Side-chain replacements in an antibody against a glutaredoxin family protein

The target, a glutaredoxin family protein from a Chloroflexota bacterium: MSMKEVKIYSTPYCPWCKKTKKLLEDNGITYQDFDVAADRTAREEMISKAGQMAVPVIEIDGDFAIGYDEGWLTQKRGL

The starting antibody Fv: VH: QVQLVQSGAEVKKPGASVKVSCKASGYTFTKYPTSWVRQAPGQGLEWMGVIIPGDTPHYAQKLQGRVTMTTDTSTSTAYMELRSLRSDDTAVYYCARDRFFIMDVWGQGTTVTVSS VL: DIQMTQSPSSLSASVGDRVTITCRASEDISGMLSWYQQKPGKAPKLLIYAADKLHTGVPSRFSGSGSGTDFTLTISSLQPEDFATYYCQQSLSEFTFGQGTKLEIK

The two are predicted to dock like this:
């Protein structure tokens, strides 16, 4: 029953990360924010799971998006 | 075919402002941030800031308060304005398409000379 | 801020040589590092991203390696068109560039 877990791997200086968080917040979507600049464990988890060293990485129910993708986020929240 | 074309060279006096344009073509302008980078004569590269079209820019701390970055999505053009110019602002100013903090396409550069 | 220090500041090498340029970050950046080439009077050009991934159209004689704080750009067989200045850039926090390495061909 934990089907709506949203995780974002981000940095505080990343413009796309800020835009992604705002999109989630504007749509009432709760998310867990992992600061990969400060948290090396989260950074390695992001790299291991997503296969990329880029932010943002957004995980919803085991699926990943890399970068800001409003269409993907809209479709995933409608599941 | 992806291309960034910048406005021409500028000569300014200390205390003036300069506004450099950067016209994008060959890609969806609103899908990519535009970063600005400058290079003083004989020096390395210095990142100035980044803007997502239709959003608030993020400026390098050193330039906060003197720089404004804007976009015009109808013309696919990014702008960078630097105010209160000093002689150490003399540089070549580049725009670049930013993807995941990687600048994969660069404009040709705009030389700005600030002299008394 | 994360400081990026390149070594050497300049070097001379012959066509066909293997060339190695290093970049050190002041703190652990994992593999969030890019390499750029800049020729005189030209804009920088992306070579390597994510420490070791070759950008589209870049010759395979260029390679990157490293993780954490120590990174290397290697040119396996130097060509006349490779004389340039090379910059590393960290992408973890407020993009900083190394000071550059000037490669001269003799």
């Amino acid at each position: 029953m934990s089907m709506k877990e949203v995780k974002i791997y981000s940095t505080p200086y990343c413009p796309w990360c800020k835009k992604t968080k705002k999109l989630l917040e504007d749509n009432g979507i709760t998310y867990q924010d992992f600061d990969v600049a400060a948290d090396r464990t989260a950074r390695e988890e992001m790299i291991s799971k997503a296969g990329q060293m880029a932010v943002p990485v957004i995980e919803i129910d085991g699926d990943f998006a890399i970068g800001y993708d409003e269409g993907w986020l809209t479709q995933k929240r409608g599941l | 075919q992806v291309q960034l074309v910048q406005s021409g060279a500028e000569v300014k006096k200390p205390g003036a402002s300069v506004k450099v344009s950067c016209k994008a073509s060959g890609y969806t302008f609103t899908k990519y941030p535009t970063s600005w980078v400058r290079q003083a004569p004989g020096q390395g590269l210095e990142w100035m800031g980044v803007i997502i079209p239709g959003d608030t820019p993020h400026y390098a701390q050193k330039l906060q308060g003197r720089v404004t970055m804007t976009t015009d999505t109808s013309t696919s053009t990014a702008y960078m304005e630097l105010r209160s110019l000093r002689s150490d602002d003399t540089a070549v100013y580049y725009c670049a398409r930013d993807r995941f903090f990687i600048m994969d396409v660069w404009g040709q550069g705009t030389t700005v000379t600030v002299s008394s | 801020d994360i400081q990026m220090t390149q070594s050497p500041s300049s070097l001379s090498a012959s066509v066909g040589d293997r060339v190695t340029i290093t970049c050190r970050a002041s703190e652990d950046i994992s593999g969030m590092l890019s390499w750029y080439q800049q020729k005189p009077g030209k804009a920088p050009k992306l070579l390597i991203y994510a420490a070791d991934k070759l950008h589209t159209g870049v010759p395979s004689r260029f390679s990157g390696s490293g993780s954490g704080t120590d990174f290397t750009l290697t040119i396996s067989s130097l060509q006349p068109e490779d004389f340039a200045t090379y910059y590393c850039q960290q992408s973890l926090s407020e993009f900083t560039f190394g000071q550059g390495t000037k490669l001269e061909i003799k």

The site on the target combines helix residues P15, W16, K18, K19, R40, R43 and I47 with loop residues T11, P12, Y13, C14, V36, A37, M53, A54 and V55. Antibody residues are marked VH or VL and numbered sequentially along each chain; unmarked residues belong to the target. All structures and binding effects here are computed, not measured. Each variant is built on and compared with the reference, the best design so far.

1. VH F101 packs against C14, P15 and V55, VL S30 hydrogen-bonds to R40 and R43, and VL E94 rests on Y13. What does VH F101W + VL S30E + VL E94Y do? Prediction: The variant binds much more weakly, and no reliable pose emerges. The larger rings may crowd the surface around Y13 and C14, but the replacements cannot be judged separately.

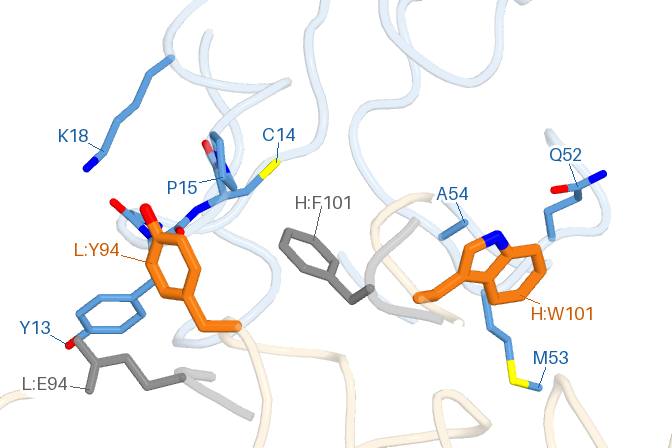
VH F101W and VL E94Y, overlaid on the reference pose near Y13, C14 and P15, with old side chains gray, new ones orange and target residues blue. Dashes in these pictures mark polar contacts in a single prediction; a bond that most other predictions lack is treated as absent in the text.

2. VH F100 lies against A54, I66 and G67, while VL D28 forms salt bridges with R40 and R43, alongside VL S30. How does VH F100L + VL D28M + VL S30A fare? Prediction: The effect is strongly negative, and the binder's placement is uncertain. Removing both polar partners of the arginines is a plausible cause, though an aromatic ring goes too.

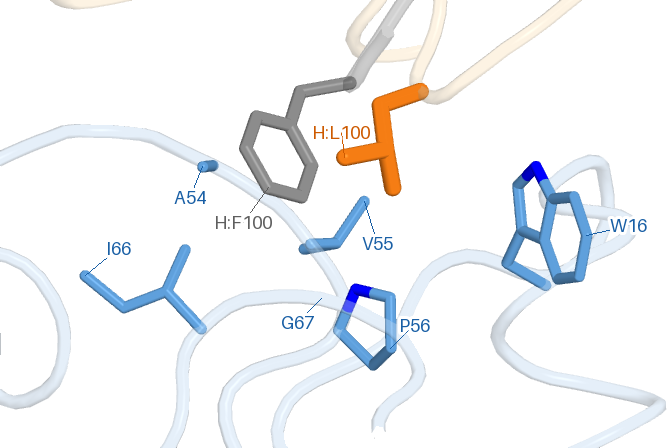
VH F100L with W16, A54, I66 and G67.

3. VH K31 only grazes W16. What follows from VH K31F? Prediction: Binding is weaker, with no dependable pose. So marginal a starting contact does not explain the loss.

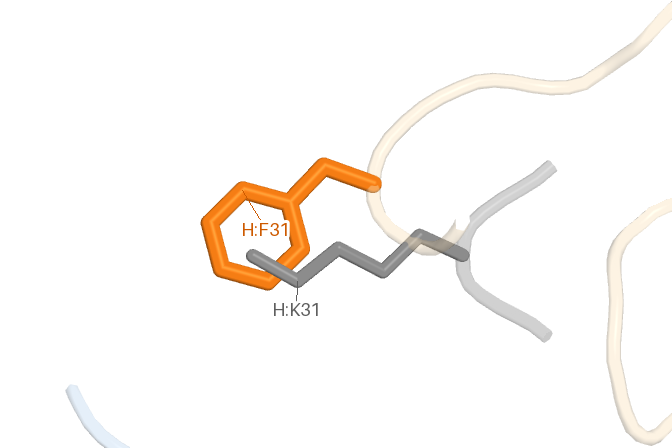
VH K31F, with no target residue near enough to draw.

4. VL G31 sits at the edge of M53. What happens when it changes along with VH F100 and the arginine partner VL S30, in VH F100M + VL S30H + VL G31R? Prediction: This variant binds far more weakly and cannot be placed with confidence. Added bulk and positive charge near R40 and R43 may contribute.

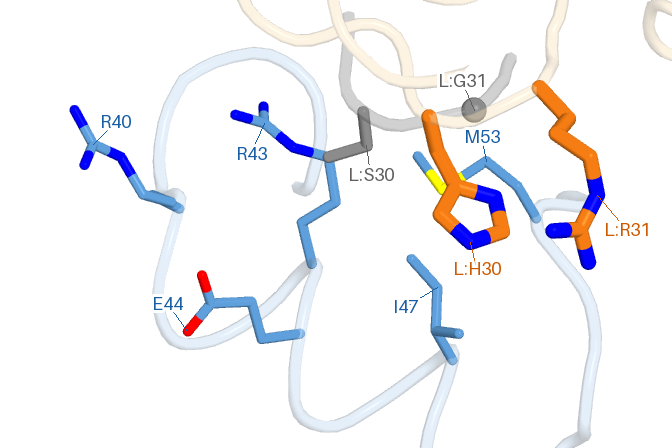
VL S30H and VL G31R with R40, R43 and M53.

5. VH P33 packs against W16, and VL D28 and VL S30 engage R40 and R43. What is the effect of VH P33I + VL D28G + VL S30D? Prediction: It is strongly negative, leaving the pose unresolved. An aspartate two positions along may not substitute for the original, and exchanging proline and introducing glycine could also alter both loops.

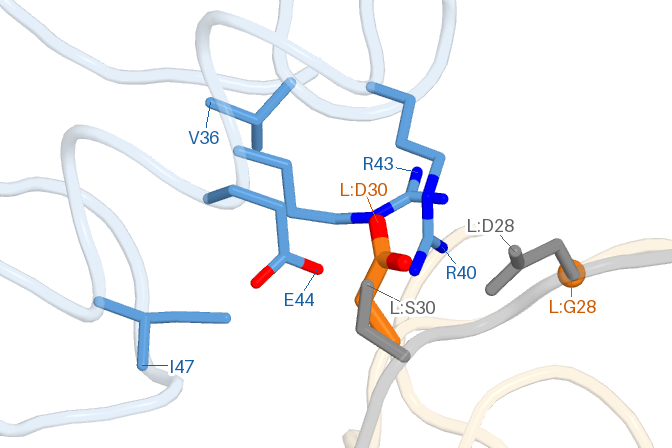
VL D28G and VL S30D, overlaid on the reference pose near R40 and R43.

6. VL G31 makes only glancing contact with M53. How does VL G31L alone compare? Prediction: It binds more weakly, without a trustworthy pose. Glycine may provide clearance or a backbone shape that larger residues cannot, which would also fit variant 4.

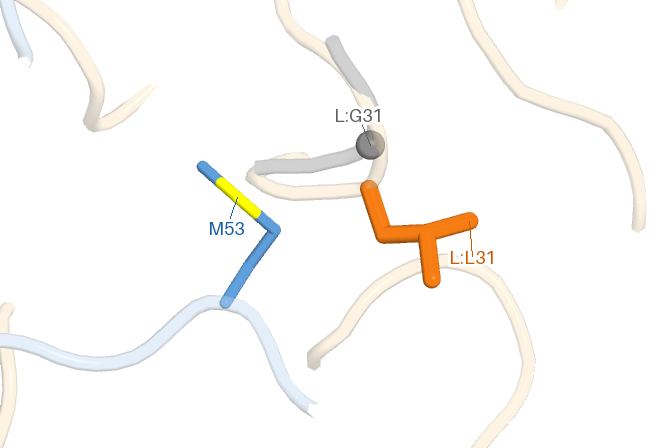
VL G31L beside M53.

7. VH Y32 brushes W16, VL M32 packs against M53, and VL E94 lies on Y13. What comes of VH Y32M + VL M32V + VL E94L? Prediction: Binding is essentially unchanged, and the reference stays. Each new side chain keeps its predecessor's partner. VL L92 gains contact with M53, while VH V50 loses P15 and VH I52 loses K19, so small gains and losses may cancel.

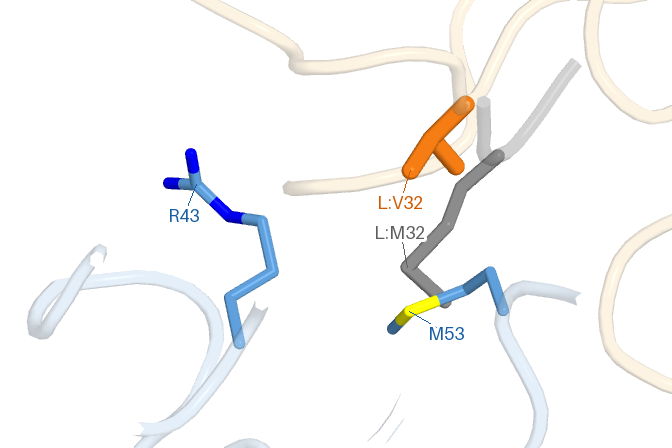
VL M32V with R43 and M53.

8. VL A50 skims M53, VL L92 packs against A37 and R43, and VL S93 meets Y13. What does VL A50P + VL L92R + VL S93R do? Prediction: The effect is heavily negative, and no clear binding geometry results. The added arginines could be repelled by R43, although the proline may also distort its loop.

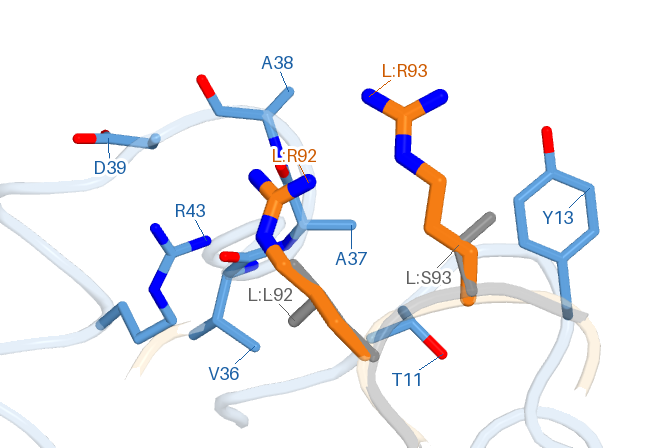
VL L92R and VL S93R, overlaid on the reference pose near Y13, A37 and R43.

9. VH H58 packs against Y13 and hydrogen-bonds to K18. How does VH H58I fare? Prediction: It binds more tightly and becomes the reference. The isoleucine packs against Y13, C14, P15 and K18. This largely nonpolar patch seems to suit a branched hydrocarbon, enough to outweigh the lost hydrogen bond. Elsewhere, VH F100 loses its packing with A54 and I66, and VL S93 slackens against Y13.

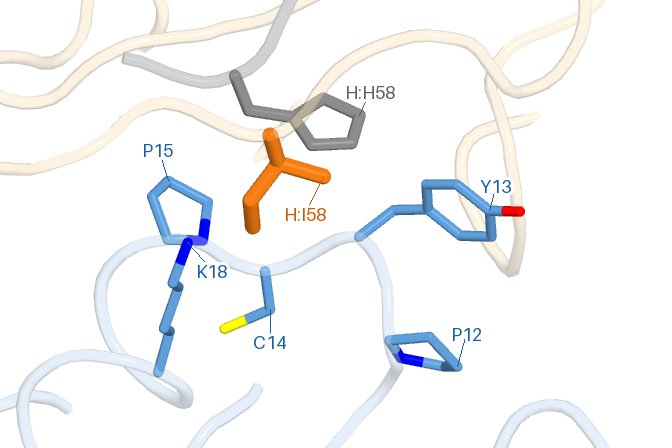
VH H58I with Y13, C14, P15 and K18.

10. In the new reference, VH P33 contacts P15 and W16, the backbone of VH P57 hydrogen-bonds to K18, and VL S93 lightly touches Y13 and A37. What follows from VH P33F + VH P57L + VL S93G? Prediction: Binding is much weaker, and the pose is left in doubt. The prolines may hold their loops in shape; VH P33 was also replaced in variant 5, though never alone.

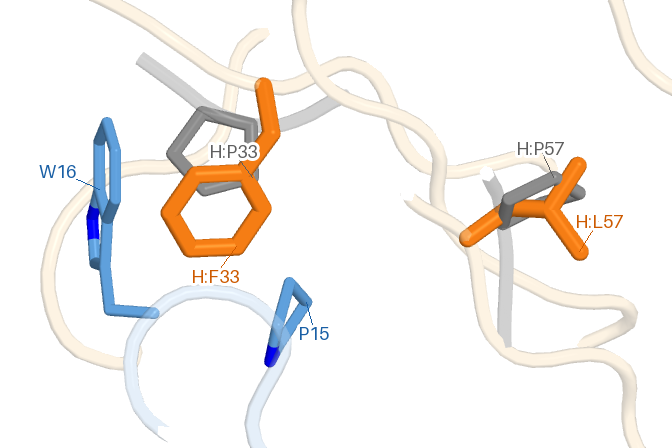
VH P33F and VH P57L with P15 and W16.

11. VH T56 hydrogen-bonds to K18. What is the effect of VH T56E? Prediction: It is about neutral, so the replacement is not kept. The glutamate hardly reaches K18 and forms no salt bridge. The threonine's hydrogen bond appears dispensable, and a nearby opposite charge brings no evident gain.

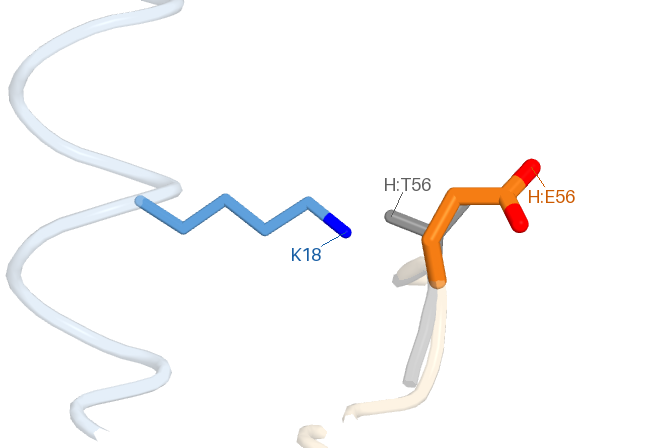
VH T56E beside K18.

12. VH T56 bonds to K18, VH I102 has no lasting target contact, and VL M32 lies against M53. How does VH T56D + VH I102T + VL M32R compare? Prediction: The effect is positive, and all three replacements enter the reference. VL R32 keeps the packing and adds a hydrogen bond to the M53 backbone. VH D56 only grazes K18, VH T102 stays clear of the target, and VL D28 loses its salt bridge to R43. Arginine's long stem and polar tip offer a plausible explanation for the gain, but no variant isolates it.

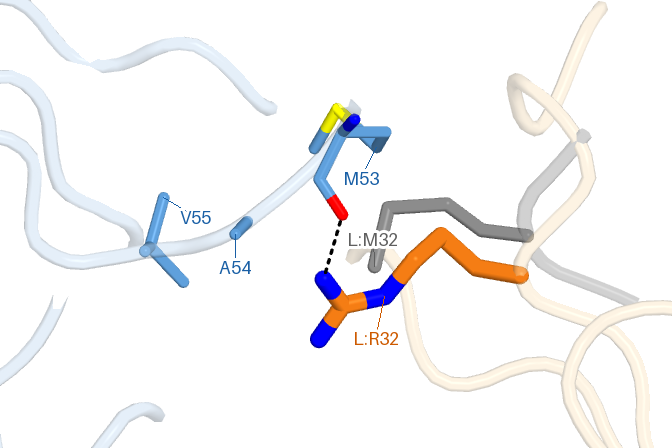
VL M32R with M53, A54 and V55.

13. VH D56 lies at the fringe of K18, VL S30 now hydrogen-bonds to R43 and packs against M53, and VL E94 both packs and hydrogen-bonds with Y13. What does VH D56E + VL S30K + VL E94V do? Prediction: The variant binds far more weakly, with no settled pose. Lysine beside R43 is the likeliest culprit, since earlier references tolerated glutamate at VH 56 and a nonpolar residue at VL 94.

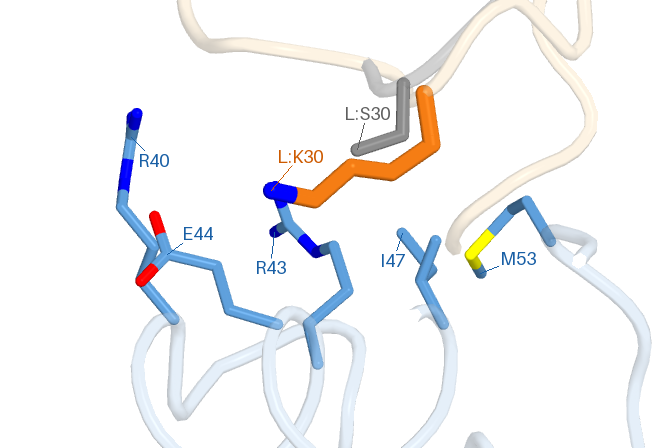
VL S30K, overlaid on the reference pose near R40, R43 and M53.

14. VL L92 packs against A37 and R43. What comes of VL L92E? Prediction: The effect is strongly negative, and the complex cannot be modelled reliably. Despite the charge on R43, this spot probably calls for nonpolar packing against the alanine and the arginine's stem. That would also fit the loss in variant 8, which carries the opposite charge here.

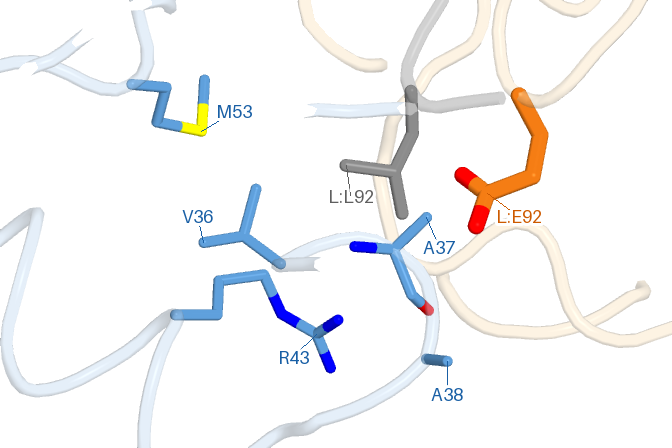
VL L92E with V36, A37 and R43.

15. VL E27 makes faint contact with A37 and R43. How does VL E27M fare? Prediction: Binding stays about the same, and the reference is retained. Methionine is just as peripheral, suggesting that the charge here contributes little.

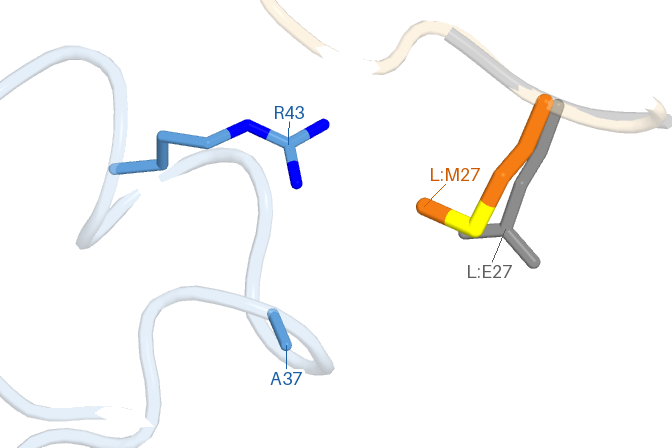
VL E27M with A37 and R43.

16. VH I52 packs against P15, W16 and K19. What is the effect of VH I52Y? Prediction: It binds much more weakly. The tyrosine keeps the same partners and VH F101 gains contact with W16, but the backbone hydrogen bond from VH P57 to K18 disappears. The larger ring may push the loop out of position.

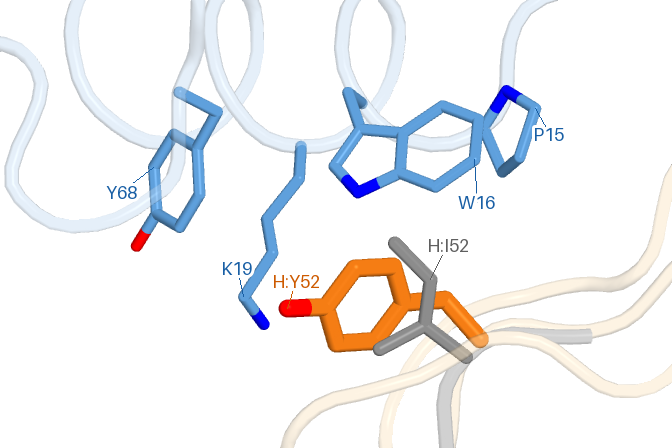
VH I52Y with P15, W16, K19 and Y68.

The best design is variant 12, which differs from the start by VH T56D + VH H58I + VH I102T + VL M32R. It is predicted to bind much more tightly than the starting antibody, with moderate confidence in the modelled interface.

Its sequence: VH: QVQLVQSGAEVKKPGASVKVSCKASGYTFTKYPTSWVRQAPGQGLEWMGVIIPGDDPIYAQKLQGRVTMTTDTSTSTAYMELRSLRSDDTAVYYCARDRFFTMDVWGQGTTVTVSS VL: DIQMTQSPSSLSASVGDRVTITCRASEDISGRLSWYQQKPGKAPKLLIYAADKLHTGVPSRFSGSGSGTDFTLTISSLQPEDFATYYCQQSLSEFTFGQGTKLEIK

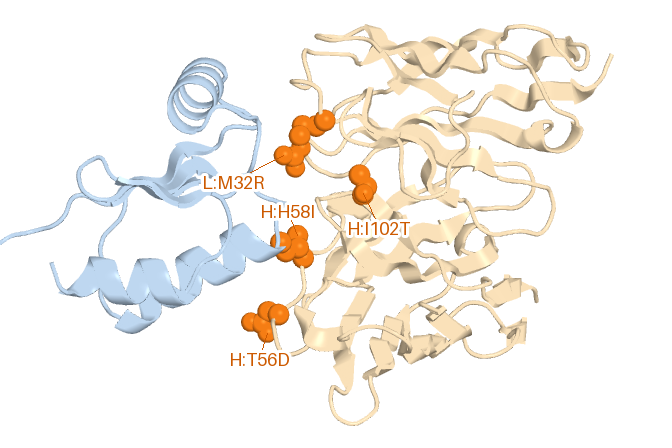
The final complex, with the target pale blue, the binder pale orange and the side chains that differ from the start as orange spheres.

The predictions favor compact nonpolar side chains over the target's Y13–K19 stretch. Isoleucine at VH 58 has the clearest support, and isoleucine outperforms tyrosine at VH 52. VH P33, VH W47, VH V50 and VH F101 complete the packing, with VH F101 also reaching V55. Polar contacts border this patch: VH D55 pairs with K19, the VH P57 backbone with K18, and VL E94 with Y13, although VL 94 accepts leucine in one combination.

Around R40, R43 and M53, the predictions favor keeping aspartate at VL 28, serine at VL 30, glycine at VL 31 and leucine at VL 92. Arginine at VL 32 appears to suit M53. The evidence for VL 28, VL 30 and VL 32 comes only from combined replacements.

The predictions argue against aromatic bulk at VH 31 or VH 52, a large side chain at VL 31, and charge at VL 92. An acid placed near one of this target's lysines or arginines is not enough in itself to improve predicted binding; it also needs to reach its partner without giving up useful packing.